# Shaping a nanobody against the lipoprotein LpqH

The nanobody covers a stretch of β-sheet and adjoining loops on the mycobacterial lipoprotein LpqH. This surface mixes glycines and other small residues with hydrophobic side chains, a few polar groups, an arginine and an aspartate.

Target sequence, possibly a single domain of the protein: MVCSTNEGRFSIAVGDMLTGVIVGLEPDASAVHSAGLGTVDGVVLSFTEGAPGNNATATKTGNSYKISGTATGVDNAGQQVSKTFEVDATCP

Starting nanobody: QVQLQESGGGSVQAGGSLKLSCAASGRVSSLLFVGWFRQAPGQDREFVATIYENGRTKYADSVKGRFTISRDNAKNTGYLQMNSLKPEDTAVYYCAARVVGPSSKWDFEYYWGQGTQVTVSS

Predicted structure:
Amino acid sequence: MVCSTNEGRFSIAVGDMLTGVIVGLEPDASAVHSAGLGTVDGVVLSFTEGAPGNNATATKTGNSYKISGTATGVDNAGQQVSKTFEVDATCP
Amino acid sequence: QVQLQESGGGSVQAGGSLKLSCAASGRVSSLLFVGWFRQAPGQDREFVATIYENGRTKYADSVKGRFTISRDNAKNTGYLQMNSLKPEDTAVYYCAARVVGPSSKWDFEYYWGQGTQVTVSS
């Protein structure tokens, strides 16, 4: 699990390169802006703030974040896929 | 459109060294993290190493102490220095990266390279 800030962008990366999640959000958890879930069952899934069928929220307790929401992607047949996600992380 | 191009593979005797490069090109604002996986014939692809935007690294136990991952953010390039190579390290090495695309600082995209062969002879 990796927490970083680059040019005003705060992000949390959890898990490995294949199945891991990267989340872009406000450091105080007031808004979640994006999340990349990578490839799930052959579909690249992501959450994008403002996109149809996409949502996410976060709460912060101390240095711990709980992030949950719904991400979407497009399968090989061109059909939209929707999946919920949850990320728990503690930043140093 | 982003492409990851691996280079630096080849053949070496056991105990030798190789340095792999993974360059991200195209519409890329920055490199969030880059990593390496490898696949030997008849085996599943396995994790080798990852370096994150903040410089933190992770390694598979099988390569700790022998491999070193690094990055050059100005070139959007990751490197894997492989020392004390063993025949068991023979595999196709794949680069994978999570990048920030050009649309916004929140535009997270994920790509794989095509692979580069590393062969270590005894």
């Amino acid at each position: 699990m990796v927490c970083s800030t680059n040019e005003g962008r705060f992000s949390i990366a959890v898990g490995d390169m294949l199945t891991g999640v990267i989340v872009g959000l406000e450091p105080d958890a007031s808004a979640v802006h994006s999340a990349g879930l990578g490839t799930v069952d052959g579909v690249v899934l992501s959450f994008t703030e403002g996109a149809p069928g996409n949502n996410a929220t976060a709460t912060k307790t101390g240095n711990s974040y709980k992030i949950s929401g719904t991400a979407t992607g497009v399968d090989n047949a061109g059909q939209q896929v929707s999946k919920t996600f949850e990320v728990d992380a503690t930043c140093p | 459109q982003v492409q990851l191009q691996e280079s630096g593979g080849g053949s070496v005797q056991a105990g030798g060294s190789l340095k792999l490069s993974c360059a991200a090109s195209g519409r890329v604002s920055s490199l969030l993290f880059v990593g390496w996986f490898r696949q030997a014939p008849g085996q599943d692809r396995e994790f080798v190493a990852t370096i994150y935007e903040n410089g933190r690294t992770k390694y598979a136990d099988s390569v700790k102490g022998r491999f070193t991952i690094s990055r050059d953010n100005a070139k959007n390039t990751g490197y894997l220095q492989m020392n004390s190579l063993k025949p068991e390290d023979t595999a196709v090495y794949y680069c994978a990266a999570r990048v920030v695309g050009p649309s916004s600082k929140w535009d997270f995209e994920y790509y794989w390279g095509q692979g580069t062969q590393v062969t270590v002879s005894s």

All structures are predicted, and each outcome comes from comparing modelled interfaces rather than from measurement. Numbering is sequential along each chain and follows no antibody scheme. Residues belong to the binder unless marked as the target's. Each round starts from the running best, which only a better-ranking variant replaces.

## Round 1: K58R

K58R, in CDR2, ranks about level with the starting design and is not kept. The lysine has no stable partner, and the arginine only grazes target G15 and D16. Hydrogen bonds to the target backbone appear at Y52, R98 and K105, without a net benefit.

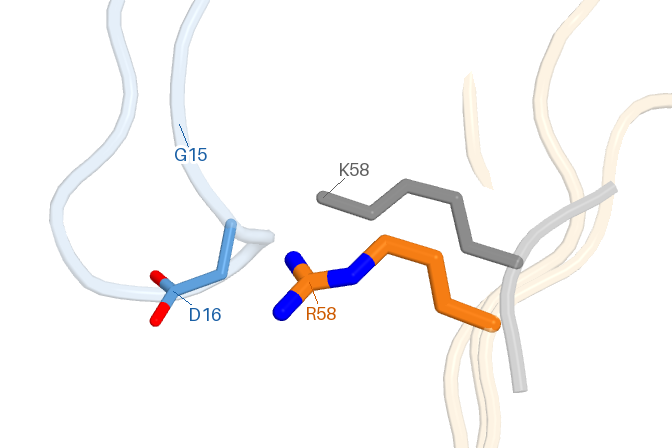
K58R beside target G15 and D16, with the old side chain gray, the new one orange and target residues blue. The close-ups each come from a single predicted structure, whose polar contacts are dashed; the text goes by what most predictions agree on, which may be fewer bonds.

## Round 2: R98W

With R98W in CDR3, computed binding goes up, and the variant becomes the running best. Arginine lies against target I22 and hydrogen-bonds to the backbone of target G36. Tryptophan gives up that bond but covers target M17, I22, G36 and G38. Glycines leave the backbone of a sheet exposed, which probably suits a broad, flat ring.

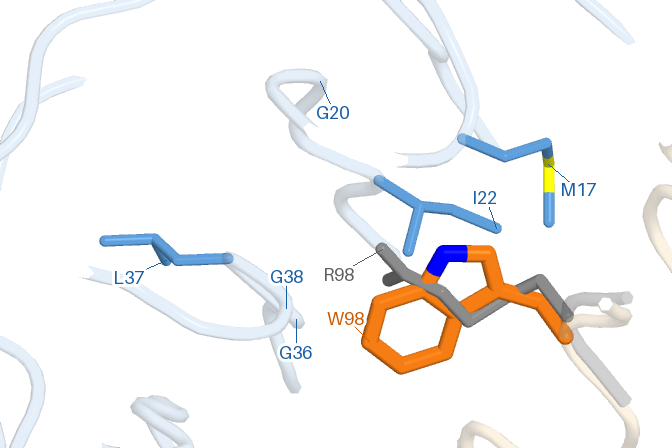
R98W among target M17, I22, G36, L37 and G38.

## Round 3: F33E

The CDR1 change F33E ranks better and is carried forward. Phenylalanine contacts target A13, M17 and I22, of which glutamate retains only M17, while R56 now rests against target V2. An aromatic ring seems unnecessary here, but the contacts do not explain why glutamate is preferred.

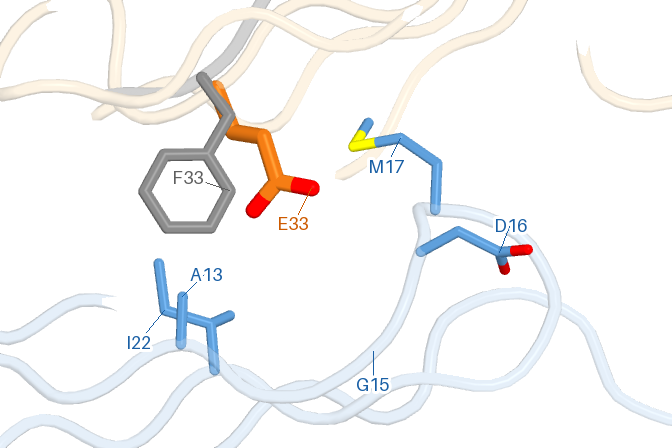
F33E near target A13, M17 and I22.

## Round 4: R56S+Y110F

The modelled interface improves with R56S+Y110F, in CDR2 and CDR3, and both changes stay. Serine has less contact with target V2 than arginine does. Removing the hydroxyl at 110 costs a hydrogen bond to the backbone of target M17, but the ring stays against that residue and exchanges target G38 for V44. E33 also reaches target I22. Phenylalanine may suit its nonpolar neighbours, although neither change is tested alone.

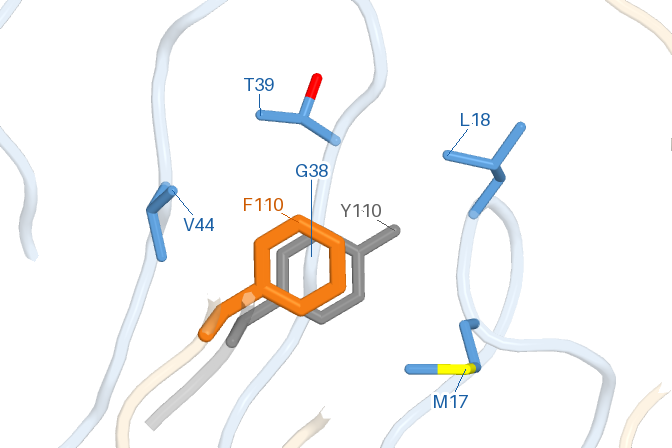
Y110F with target M17, L18, G38, T39 and V44.

## Round 5: S56D

S56D leaves computed binding essentially unchanged, so serine remains. Aspartate sits more fully against target V2, but valine offers a carboxylate no polar side-chain partner, which may be why the added contact brings nothing.

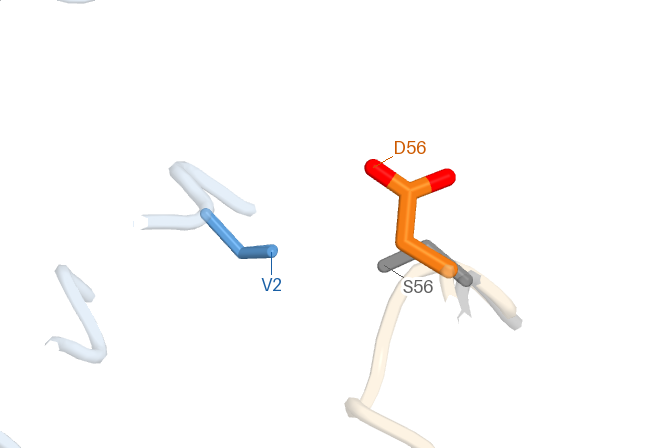
S56D next to target V2.

## Round 6: S30D

S30D, in CDR1, scores on a par with the running best and is set aside. Serine only brushes target R9, whereas aspartate forms a salt bridge with it and a hydrogen bond to target N6. The cost of stripping water from charged groups may cancel the gain.

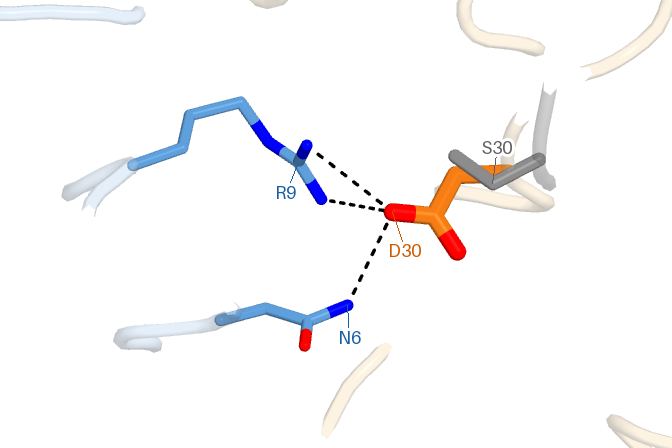
S30D with target N6 and R9.

## Round 7: E33P

E33P ranks worse, and glutamate stays. Both residues touch target M17 and I22, though K105 loses its packing against target R9. Proline restricts the backbone and lacks an amide hydrogen, so the cause may lie in the nanobody's own conformation.

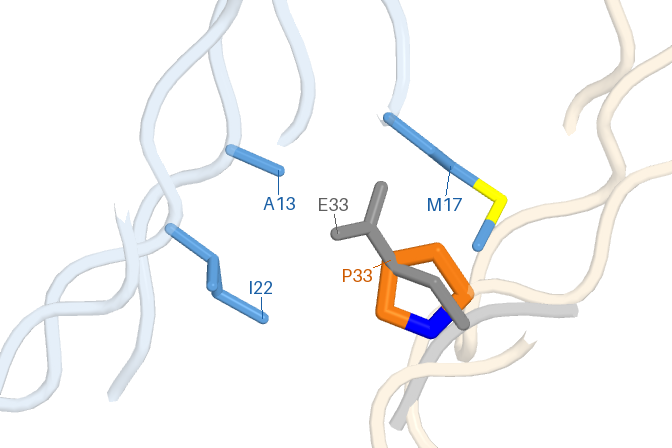
E33P near target A13, M17 and I22.

## Round 8: W106Q+F110D

The CDR3 pair W106Q+F110D scores far below the running best and is dropped. Beforehand, W106 lies across target R9, G24, L25 and H33, and F110 against target M17 and V44. The variant cannot be placed reliably, so its contacts are unknown. Replacing two rings with polar groups plausibly removes important packing, but their shares cannot be separated.

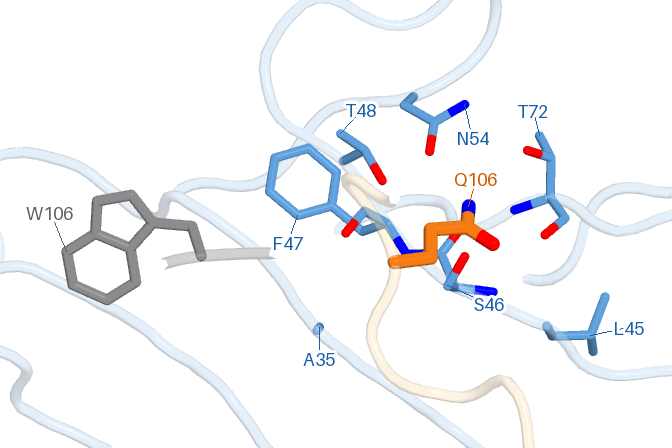
W106Q, with the variant laid onto the earlier design's pose, near target A35, L45, S46, F47 and T48.

## Round 9: V100N+W106N

Computed binding goes down sharply with V100N+W106N, both in CDR3, and neither is kept. Position 100 skims target R9 either way. N106 preserves the backbone hydrogen bond to target S34 and contact with target R9, but no longer covers target G24, L25 and H33. Losing that coverage is a likely cause, though the changes come together and contacts also shift elsewhere.

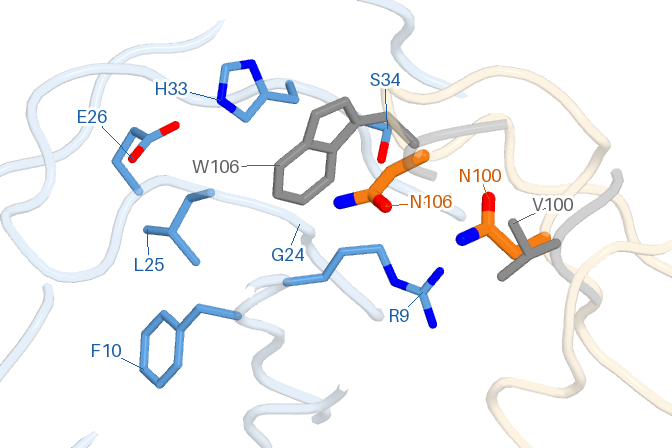
V100N+W106N with target R9, G24, L25, H33 and S34.

## Round 10: Y52F+K105W

Under Y52F+K105W, in CDR2 and CDR3, the modelled interface deteriorates greatly, and the running best stands. F52 still meets target V2 and A13 but lacks the hydroxyl to bond with the backbone of target G15. W105 stays against target R9 but loses the bond to the backbone of target G8. The bond from E53 to target S11 goes too. These polar links may matter, or tryptophan may be too bulky; the pair leaves this open.

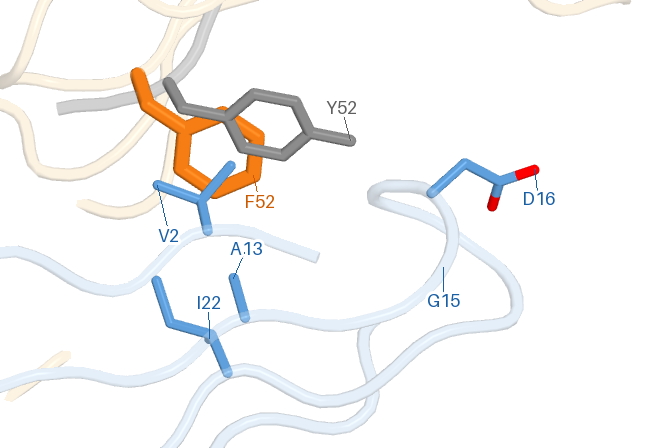
Y52F near target V2, A13 and G15.

## Round 11: K58R+V100I

K58R+V100I scores above the running best and replaces it. R58 remains at the fringe of target G15 and D16, while isoleucine, one carbon larger than valine, settles against target R9. Among other shifts, F108 gains target A35 and K105 loses packing on target R9. Since K58R alone is neutral in round 1, V100I is the likelier contributor, although that comparison uses an earlier design.

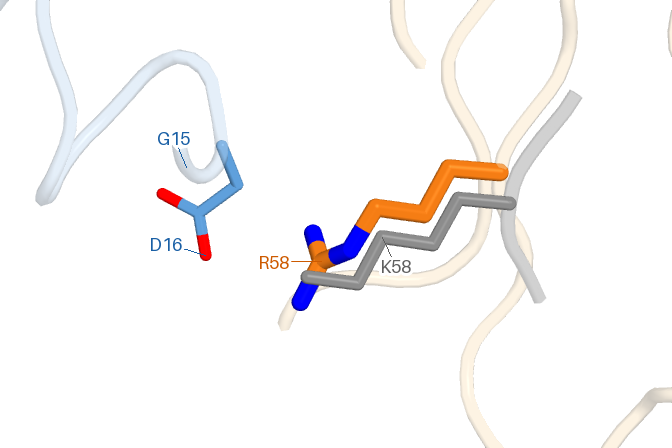
K58R alongside target G15 and D16.

## Round 12: W98F+F108T

W98F+F108T, both in CDR3, ranks far worse and is discarded. F98 holds much of the tryptophan's footprint, including target I22, G36 and G38. F108 spans target R9, I22, G24, S34 and A35, whereas threonine scarcely reaches even S34. The contacts point toward position 108, without isolating it.

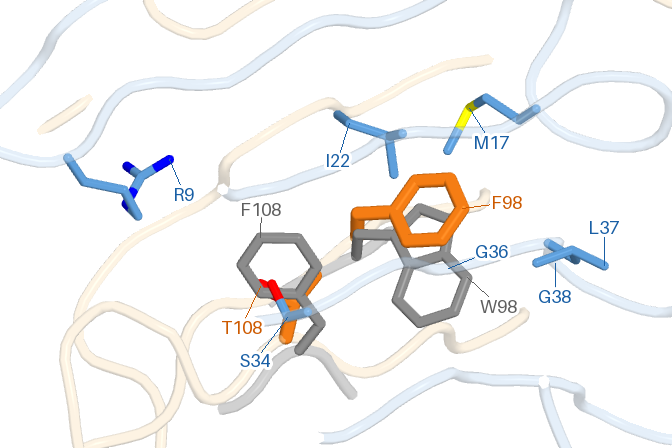
W98F+F108T with target R9, M17, I22, S34, G36 and G38.

## Round 13: W106S

W106S sends computed binding steeply down, so tryptophan stays. Packing against target R9, G24 and H33 disappears, and the backbone hydrogen bond moves from target S34 to T48. Nearby, K105 loses its hydrogen bonds to target G8 and R9. This single change suggests that the ring both covers the sheet and positions the surrounding loop.

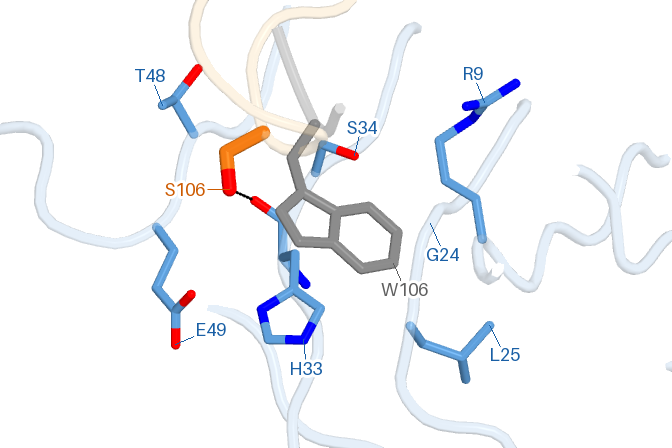
W106S among target R9, G24, H33, S34 and T48.

## Round 14: F108N

F108N falls far below the running best and is not adopted. The ring's broad footprint shrinks to glancing contact with target I22, S34 and G36. K105 and W106 also lose their backbone hydrogen bonds to target R9 and S34, respectively. A small polar side chain apparently cannot keep this part of CDR3 seated.

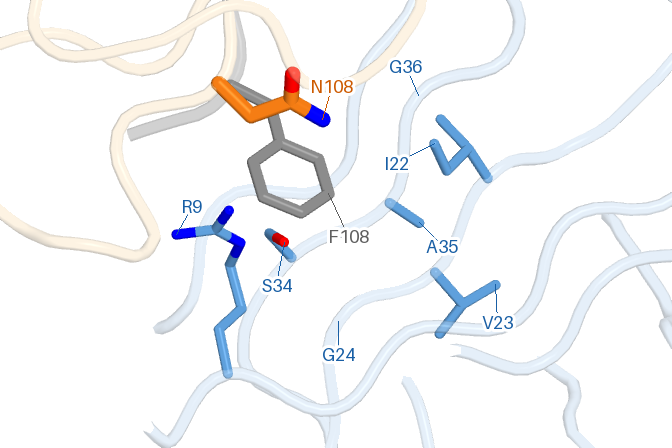
F108N with target R9, I22, G24, S34, A35 and G36.

## Round 15: W106F

W106F makes no appreciable difference to the ranking, and the running best retains tryptophan. Phenylalanine reproduces the packing on target R9, G24 and H33 and the backbone bond to target S34. Set beside serine, this suggests that the position needs an aromatic face and that one ring suffices.

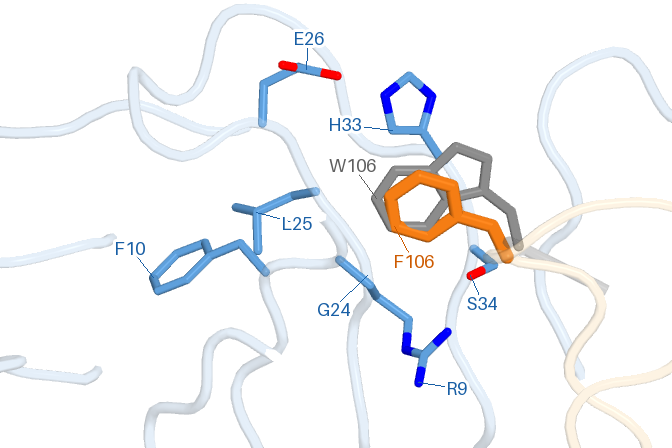
W106F near target R9, G24, H33 and S34.

## Round 16: A96Y

The modelled interface deteriorates severely with A96Y, at the base of CDR3, so alanine remains. Alanine touches target M17, while tyrosine finds no lasting target contact, and E33 loses the same methionine. There is probably too little room here for a large ring.

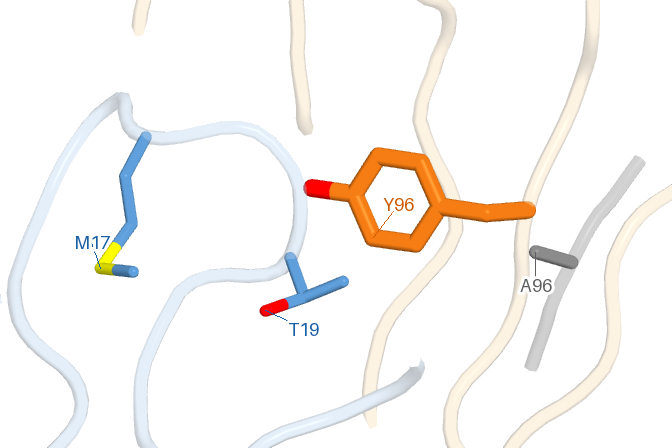
A96Y beside target M17 and T19.

## Round 17: E53D

Computed binding holds steady with E53D in CDR2, which is not carried forward. The shorter acid keeps the salt bridge to target R9 and the packing on target N6, while its hydrogen bond switches from target N6 to S4. Either length seems able to place the charge.

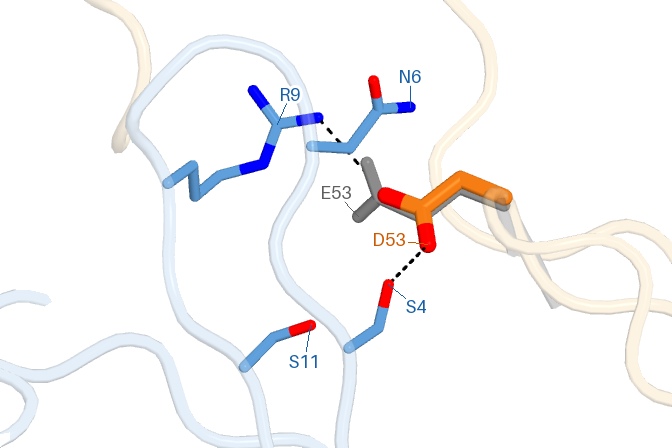
E53D with target S4, N6, R9 and S11.

## Round 18: S56N+F108V

S56N+F108V ranks much worse, and neither change stays. Asparagine loosens contact with target V2, and valine keeps only a trace of the phenylalanine's footprint, at target S34. Together with round 14, this suggests that a small side chain at 108 is inadequate even when hydrophobic, though S56N may contribute.

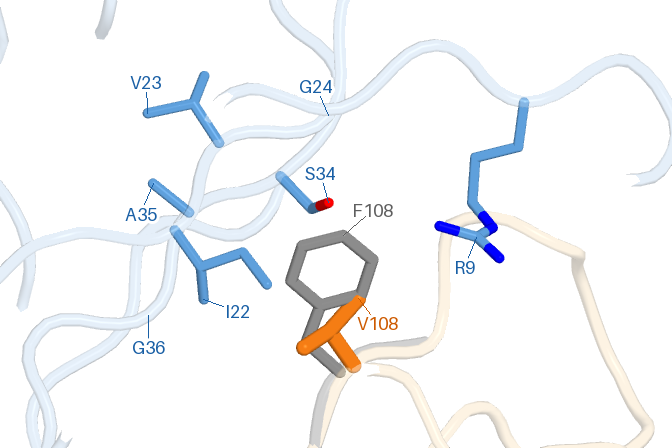
F108V among target R9, I22, G24, S34 and A35.

## Round 19: L32F+E33Y

With L32F+E33Y in CDR1, computed binding goes down by a wide margin, and the pair is dropped. F32 adds target S11 to its contact with target I22, and Y33 touches target I22 as well as M17. Meanwhile W98 gains target M17, and F110 slips from it to target L18. Crowding around the methionine is plausible and would fit round 3, but neither change is isolated.

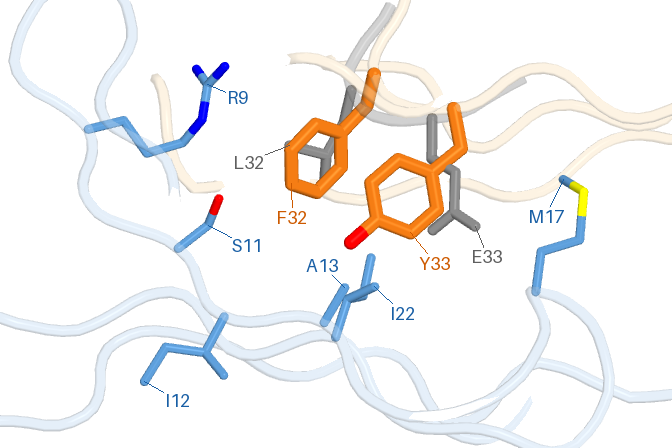
L32F+E33Y with target S11, A13, M17 and I22.

## What the target wants from a binder

The overall best is the design from round 11, which carries F33E+R56S+K58R+R98W+V100I+Y110F. It ranks far better than the start, and its interface is predicted with confidence.

Final nanobody: QVQLQESGGGSVQAGGSLKLSCAASGRVSSLLEVGWFRQAPGQDREFVATIYENGSTRYADSVKGRFTISRDNAKNTGYLQMNSLKPEDTAVYYCAAWVIGPSSKWDFEFYWGQGTQVTVSS

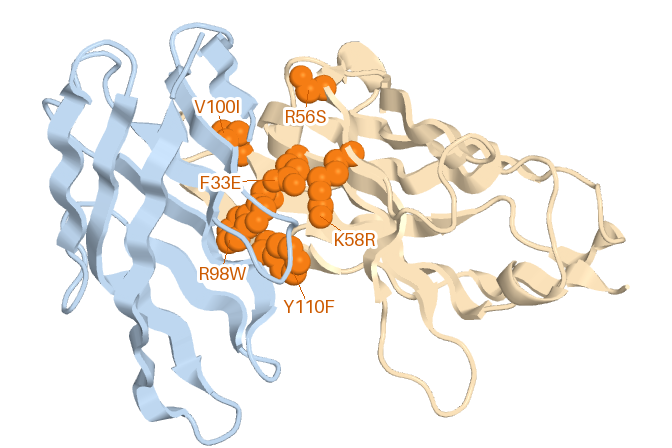
The whole final complex, with the target pale blue, the binder pale orange and side chains that differ from the start as orange spheres.

The predictions favor aromatic CDR3 side chains laid over the glycine-containing strands. These are tryptophan at 98 over target I22 and G36 to G38, tryptophan or phenylalanine at 106 over target R9, G24 and H33, and phenylalanine at 108 over target I22, G24 and S34. I100 beside target R9 and F110 beside target M17 and V44 extend the nonpolar contact, though each arrives in a pair.

Around target M17, the models prefer a small residue at 96 and glutamate over phenylalanine or proline at 33. Either acid at 53 pairs with target R9. The hydrogen-bonding Y52 and K105 are worth retaining, with the caveat that they are only changed together.

The predictions argue against small or polar replacements for the rings at 106 and 108, bulk at 96, and paired aromatics at 32 and 33. Adding an acid at 30 or 56 creates contacts but leaves computed binding about where it is.